Side-chain substitutions in an antibody Fv against alkyl hydroperoxide reductase C

The target, alkyl hydroperoxide reductase C from Thiobacillus denitrificans: MISIGNTVPDVTCEAYLPDGRIEAVSLAHYRGKWLVLFFWPLDFTFVCPTEIRAYSDLSHDFDVSGAVLLGASVDSAHAHRAWVRQGLGAVRFPMLGDVSRALAQGFGVLAESGVAVRATFIINPEGRVVSVAANDLNVGRSARETLRLLHALQSGELTACEWQPGEAFVAAA

The starting Fv: VH: EVKLVESGGGLVKPGGSLKLSCTASGIDSSYYPRSWVRQIPEKRLEWVASILNKKNTYYPDSVKGRFTISRDNVRNILYLQMSSLRSEDTALYYCARDGSDDYWGQGTLVTVSS VL: DIVMTQAAFSNPVTLGTSASISCRSTKSLRYIVAYNSFYWYLQKPGQSPQLLIYQALFRLSGVPDRFSSSGSGTDFTLRISRVEAEDVGVYYCAQNLNGKITFGGGTKLEIK

Here is the predicted structure of the unmutated complex.
């Protein structure tokens, strides 16, 4: 996996957009904003829809926090469109089609099977990785936990274990 | 029950100062963007301050230098410090929290009059 | 400053029919790929404003599906199908492209 502090790769993918268009998206487009990028292995699978729905439901919370959501899998943007139309339902963030696998390779999340592992990255406005999370297949990701981490990272303060927004910070050593 | 409650409005003379408070209960508003929006009855809405974090505050030119937005994330309170008040500042002042669940208070009236 | 322009009144509509409200900005509100910093609010008589649509496209939770929004860049439209008496109020468009929020002047929805 890409290390904390490393600059994200400059990769361009076609993406299925929330307004229904397919356009090329470069990670460089999002400099100046916080970026939350999460990967799922494949479209049309049983587990990914609940995670994608959870992030989509929080899209406004991320946006008002100065962050942009991106999702990615190795499927094409056209497969993403078909999945949305056939049953996933509207998705309120760009779905990147990492057909070349350059994005998953650059983040170090391309499995030997040729699909991305379930991983979530938080990237600061300068384009550096500040959080990396990955879980076993049987453990769903919490979009609210990602939002909590984002807020903690944006504060620039030390936080206690299990810190929640509104709690006191730990004094610097 | 989610509730935003403004307080601190009242009558003040031109050139005076006033501090508004907005207390949030039933929801965590910490680290969400917060705003103050004012309205003269039957007139348009006018945004007057936003805060993203301690370093990122925003104001329109009409109040910049006179109004200061701040927040206490531990107590879940949003503030608006108003100084050098003018008759044009007379309005109902709403506090708000943006997010997937939009929240607005009922407003507190500020009257600036000789 | 980005100016948001909307007519002060909608065309009057009969209950149960459709209404449309337009808003235009002086500058493109498309701030990054796929995102417009554009919002629709409703203020019902005697109430605080409430957000209906965020990012030009998405209904906030609890907003009825008879509300829909379209547009990108500078021209945006709110559509209300099957208008109900509770939809009466003033509809404001707003932008937040650079952290400085501006509202339109408001469009009052009129029922015949």
């Amino acid at each position: 996996m890409i290390s904390i502090g490393n600059t994200v790769p400059d990769v361009t993918c076609e993406a299925y957009l929330p307004d229904g268009r397919i356009e090329a998206v470069s990670l460089a487009h999002y400099r100046g904003k916080w970026l939350v990028l999460f990967f799922w292995p494949l479209d049309f699978t049983f587990v990914c829809p609940t995670e994608i729905r959870a992030y989509s439901d929080l899209s406004h919370d991320f946006d008002v926090s100065g962050a942009v959501l991106l999702g990615a899998s190795v499927d094409s943007a056209h497969a993403h469109r078909a999945w949305v139309r056939q049953g996933l339902g509207a998705v309120r963030f760009p779905m990147l089609g990492d057909v070349s696998r350059a994005l998953a390779q650059g983040f170090g999340v391309l499995a030997e099977s040729g699909v991305a592992v379930r991983a979530t990255f938080i990237i600061n406005p300068e384009g550096r990785v500040v959080s990396v999370a990955a879980n076993d297949l049987n453990v769903g990701r919490s979009a609210r936990e990602t939002l909590r981490l984002l807020h903690a990272l944006q504060s620039g303060e030390l936080t206690a274990c299990e810190w929640q927004p509104g709690e006191a910070f730990v004094a610097a050593a | 029950e989610v509730k935003l409650v403004e307080s601190g409005g009242g009558l003040v003379k031109p050139g005076g100062s006033l501090k508004l408070s907005c207390t949030a209960s039933g929801i965590d508003s910490s680290y969400y963007p917060r705003s103050w929006v004012r309205q003269i009855p039957e007139k348009r809405l006018e945004w007057v301050a936003s805060i993203l974090n301690k370093k990122n505050t925003y104001y329109p030119d009409s109040v910049k230098g006179r109004f200061t937005i701040s927040r206490d994330n531990v107590r879940n309170i949003l503030y608006l410090q108003m100084s050098s008040l003018r008759s044009e500042d007379t309005a109902l002042y709403y506090c708000a929290r943006d997010g997937s669940d939009d929240y607005w208070g009922q407003g507190t009236l500020v009257t600036v009059s000789s | 400053d980005i100016v948001m322009t909307q007519a002060a009144f909608s065309n009057p509509v009969t209950l149960g029919t459709s209404a449309s409200i337009s808003c235009r900005s002086t500058k493109s509100l498309r701030y990054i790929v796929a995102y417009n910093s554009f919002y629709w609010y409703l203020q019902k008589p005697g109430q605080s404003p409430q957000l209906l649509i965020y990012q030009a496209l998405f209904r906030l939770s609890g907003v009825p599906d008879r509300f829909s929004s379209s547009g990108s860049g500078t021209d945006f439209t709110l559509r209300i199908s099957r208008v109900e008496a509770e939809d009466v109020g003033v509809y404001y468009c707003a932008q937040n492209l650079n952290g400085k929020i501006t509202f339109g002047g408001g469009t009052k929805l009129e029922i015949k």

Binder residues carry the prefix VH or VL, and all others belong to the target. Numbering runs sequentially along each chain. Every structure and outcome here is a computer prediction, with nothing measured at the bench.

The site centres on a helical stretch of the target bearing S59, H60, D61, D63 and V64. VL meets this helix and spreads over a largely nonpolar patch that includes L17, V25, Y30, V68 and P94. VH touches D61 and V64 and extends toward H151. Each step modifies the incumbent, the best design so far.

1. What does VH L52I do in CDR-H2? Result: the ranking hardly moves, and the starting design remains the incumbent. Leucine only grazes target V64, and its isomer finds no lasting contact, so there seems to be little at stake.

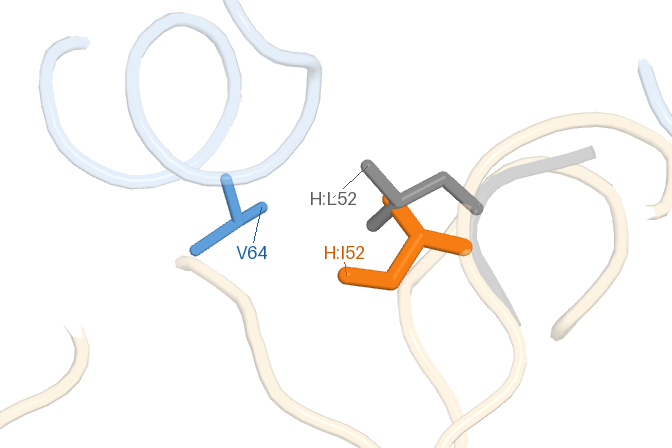
VH L52I beside target V64, with the old side chain gray, the new one orange and target residues blue. Each close-up shows one of several predicted models, with close polar atoms joined by dashes; a bond that most other predictions lack is treated as absent in the text.

2. What if two tyrosines become charged, with VH Y32D/VL Y54K? Result: a large predicted loss, and the pair is discarded. VH Y32 in CDR-H1 rests against target D61 and H151, while the framework residue VL Y54 hydrogen-bonds to S59 and R92 and leans on H60. The variant cannot be placed reliably on the target. Aspartate near D61 and lysine near R92 could each replace a useful ring with repulsion, but their effects cannot be separated.

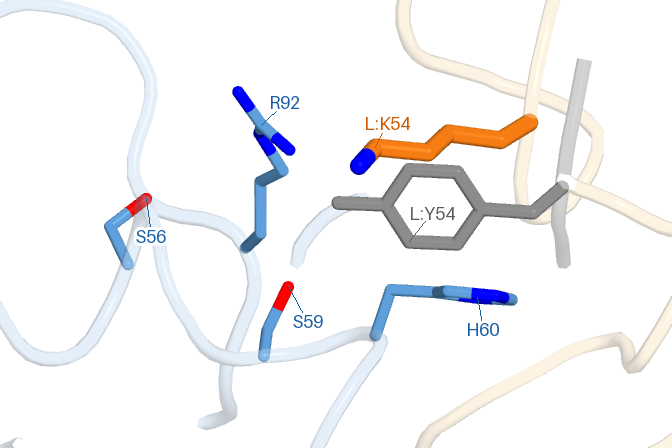
VL Y54K with target S56, S59, H60 and R92.

3. How does CDR-L1 respond to VL V33P? Result: it ranks higher and becomes the incumbent. Valine touches target L17, V25 and H29, and proline keeps the first two. Elsewhere, VL L60 gains contact with H60 and VH D28 leaves P165. These exchanges do not clearly explain the gain. Proline restricts the backbone, so it may hold the loop in a shape that suits this patch.

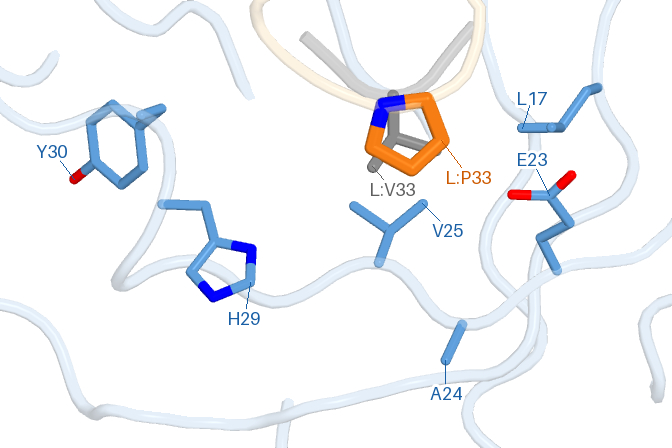
VL V33P with target L17, E23, A24, V25, H29 and Y30.

4. What about VH K55R/VL Y31P, which puts another proline in that loop? Result: no appreciable change, and the incumbent stays. The VH lysine's faint contacts with target L158 and E162 disappear, as does the VL tyrosine's packing against K33. Neither replacement engages steadily. Nearby, VL P33 trades L17 for H29 and Y30, and VL A34 reaches P94, which may compensate.

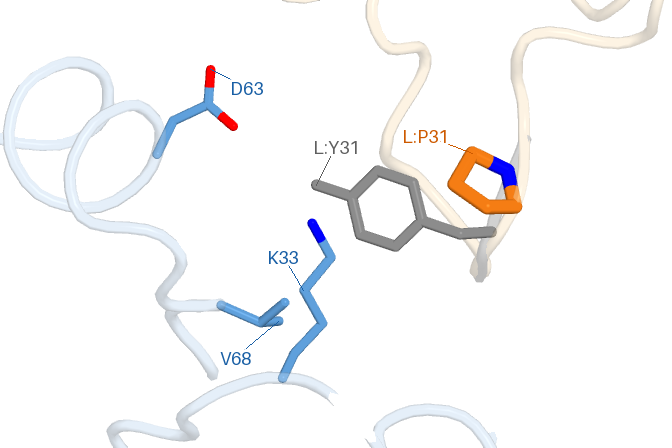
VL Y31P with target K33, D63 and V68.

5. What follows from removing one hydroxyl, with VL Y54F? Result: this is expected to hurt, so tyrosine stays. Phenylalanine lies against target S59 and H60 but cannot form the hydrogen bonds to S59 and R92. VL P33 also loses L17 and V25. Since the ring survives, this lone substitution suggests that the hydroxyl helps anchor VL.

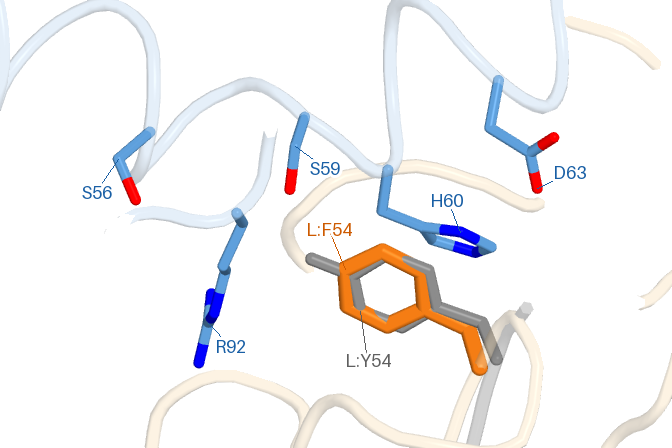
VL Y54F with target S56, S59, H60, D63 and R92.

6. How does VL Y31M/Y39F fare in CDR-L1? Result: it ranks far lower and is dropped. Methionine only brushes target K33, where tyrosine had packed. Phenylalanine gives up the hydrogen bond to D63 and merely skims H60. VL I32 also loses V68. Depriving a carboxylate of a polar partner could be costly, although neither substitution is tested alone.

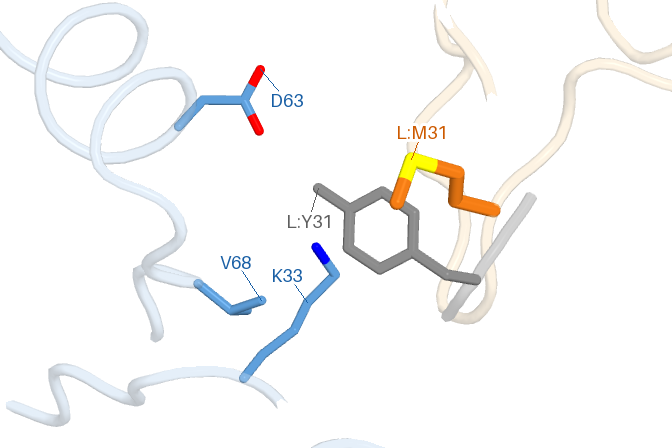
VL Y31M with target K33, D63 and V68.

7. What comes of VH D98H/VL F38L? Result: an effective tie, and neither is kept. In CDR-H3, histidine sits against target V64 as aspartate did, suggesting that this contact does not need a negative charge. VL position 38 has no stable contact with either side chain.

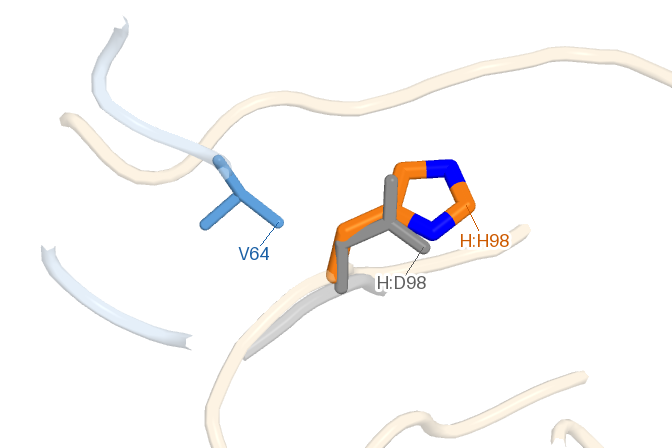
VH D98H with target V64.

8. Where does VH N53H/VL Y39N land? Result: about level with the incumbent, which stays. In CDR-H2, histidine exchanges asparagine's contact with target L158 for packing and a hydrogen bond with Q154. The short VL N39 loses the bond to D63. The new bond may offset the old, or the old may be dispensable. Either way, its loss alone is an incomplete explanation of step 6.

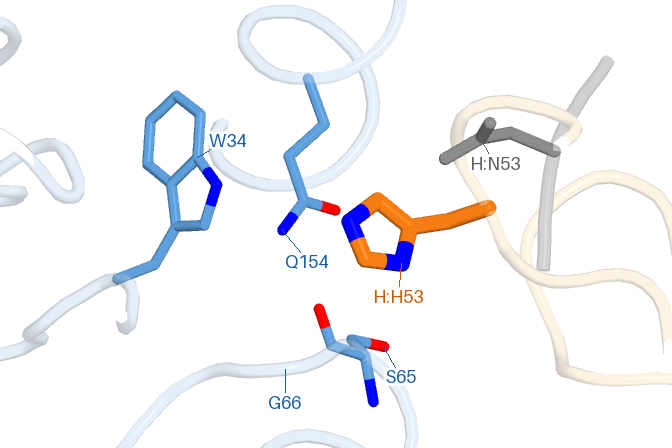
VH N53H with target W34, S65, G66 and Q154, the old binder overlaid on the new pose.

9. What is the effect of VH S30K/VL I32V? Result: a predicted gain, and both enter the incumbent. VH position 30 has no steady contact before or after. VL I32 touches target H29, Y30 and V68, whereas the smaller valine keeps only Y30. Meanwhile, VL P33 trades L17 for H29, and VH Y32 gains a hydrogen bond to D61 and packing against V64. The benefit may come from neighbours settling differently, and neither substitution can claim it alone.

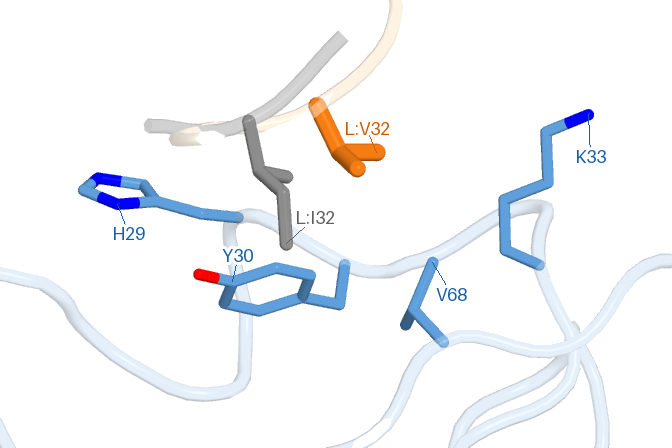
VL I32V with target H29, Y30, K33 and V68.

10. What if one CDR-L1 residue shrinks and another grows, with VL A34G/S37Y? Result: the pair is expected to help and is carried forward. Alanine packs against target L17 and P94, while glycine only grazes these and P18. Tyrosine reaches K33, where serine had no stable partner, and VL Y39 adds packing against D63. An aromatic ring suits lysine's long hydrocarbon stem, and glycine may let the loop adjust, but their shares are unknown.

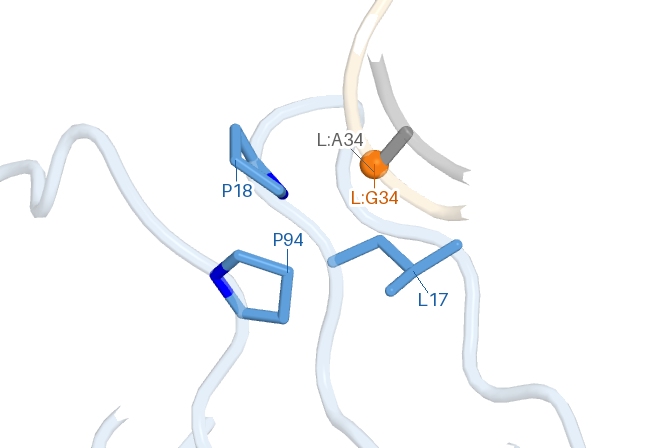
VL A34G with target L17, P18 and P94.

11. What happens when VH Y31G removes a ring from CDR-H1? Result: the ranking is much the same, and tyrosine is retained. Packing against target H151 gives way to a hydrogen bond from the glycine backbone, while VH Y32 loses its own H151 contact. One kind of interaction may be standing in for another.

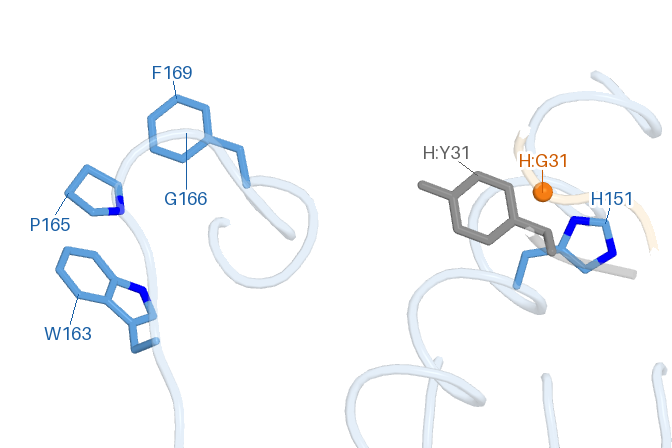
VH Y31G with target H151, W163, P165, G166 and F169.

12. How does CDR-H2 take VH K55R/N56M? Result: no clear predicted change, so the incumbent holds. Neither original residue engages the target steadily, nor does methionine. Arginine forms a salt bridge with target E157, and VH S100 gains a hydrogen bond to D61. A peripheral salt bridge may barely repay the cost of taking water away from its charges.

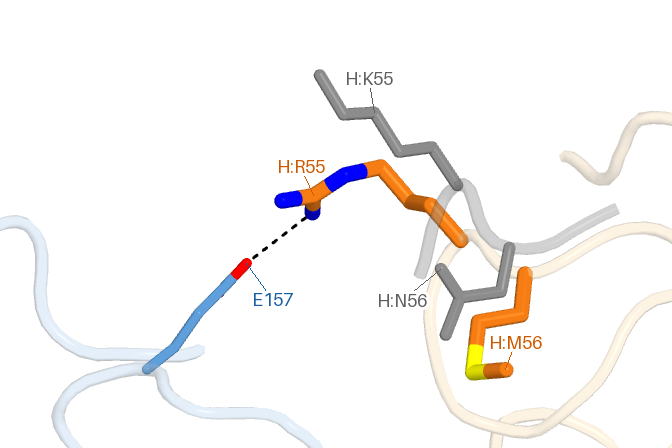
VH K55R/N56M with target E157.

13. And VH K55R by itself? Result: it ranks about level and is set aside. The pose shifts, and arginine, like lysine, has no lasting partner. The salt bridge of step 12 therefore looks like an unreliable feature.

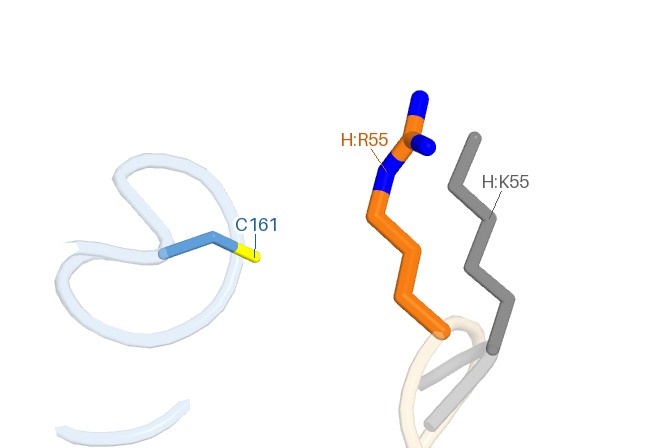
VH K55R with target C161, the old binder overlaid on the new pose.

14. What does the combination VH N56M/D98H bring? Result: it is predicted to be neutral and is not adopted. VH position 56 still lacks a steady contact, and histidine again preserves the packing against target V64. At K33, a hydrogen bond from VL N98 appears as packing from VL Y31 disappears, possibly an even trade.

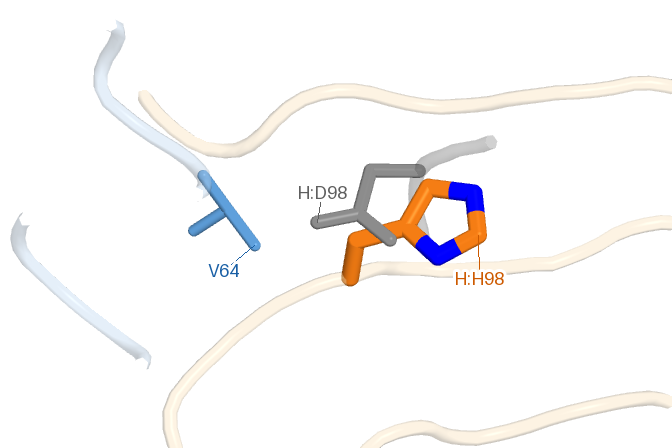
VH D98H with target V64, the old binder overlaid on the new pose.

15. What should we expect of VH P33R/N56M? Result: little difference, leaving the incumbent in place. In CDR-H1, arginine touches target V64 as proline did, and the methionine in CDR-H2 now reaches Q154. The pose shifts, adding contacts such as VH L52 with S65, but VH Y32 loses H151 and VL P33 loses H29 and its backbone bond to Y30. Contacts seem to be redistributed without net benefit.

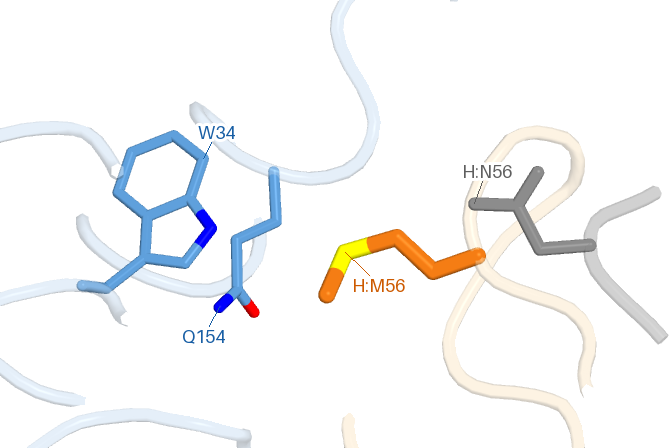
VH N56M with target W34 and Q154.

The best design overall is the incumbent from step 10, carrying VH S30K and VL I32V/V33P/A34G/S37Y. It ranks far higher than the start, and its interface is modelled with confidence.

Its sequence: VH: EVKLVESGGGLVKPGGSLKLSCTASGIDSKYYPRSWVRQIPEKRLEWVASILNKKNTYYPDSVKGRFTISRDNVRNILYLQMSSLRSEDTALYYCARDGSDDYWGQGTLVTVSS VL: DIVMTQAAFSNPVTLGTSASISCRSTKSLRYVPGYNYFYWYLQKPGQSPQLLIYQALFRLSGVPDRFSSSGSGTDFTLRISRVEAEDVGVYYCAQNLNGKITFGGGTKLEIK

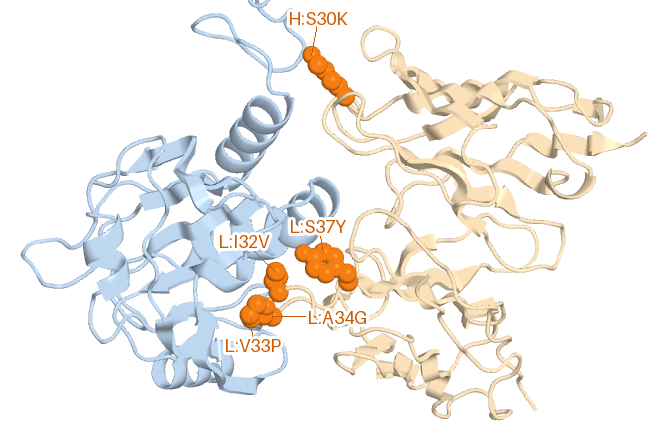
The final complex, with the target pale blue, the binder pale orange and side chains that differ from the start as orange spheres.

What, then, does this target want? Along its central helix, the predictions favor side chains that both pack and hydrogen-bond. The clearest case is tyrosine at VL 54, bonding to S59 and R92. In the final model, VL Y39 and VL Q55 also bond to D63, while D61 receives a hydrogen bond from VH Y32 and a salt bridge from VH R97.

Over the neighbouring patch, the predictions favor compact CDR-L1 residues: proline at VL 33, flanked by valine and glycine. Tyrosines lie beyond them, VL Y35 against V68, F93 and P94, and VL Y37 against K33. Only the proline's benefit is isolated, since the other retained substitutions, including VH S30K, arrive in pairs.

The changes to avoid, by these predictions, are removing the VL Y54 hydroxyl and making either VH Y32D/VL Y54K or VL Y31M/Y39F. The CDR-H2 variants tried bring no predicted gain, even when they add a hydrogen bond or a salt bridge.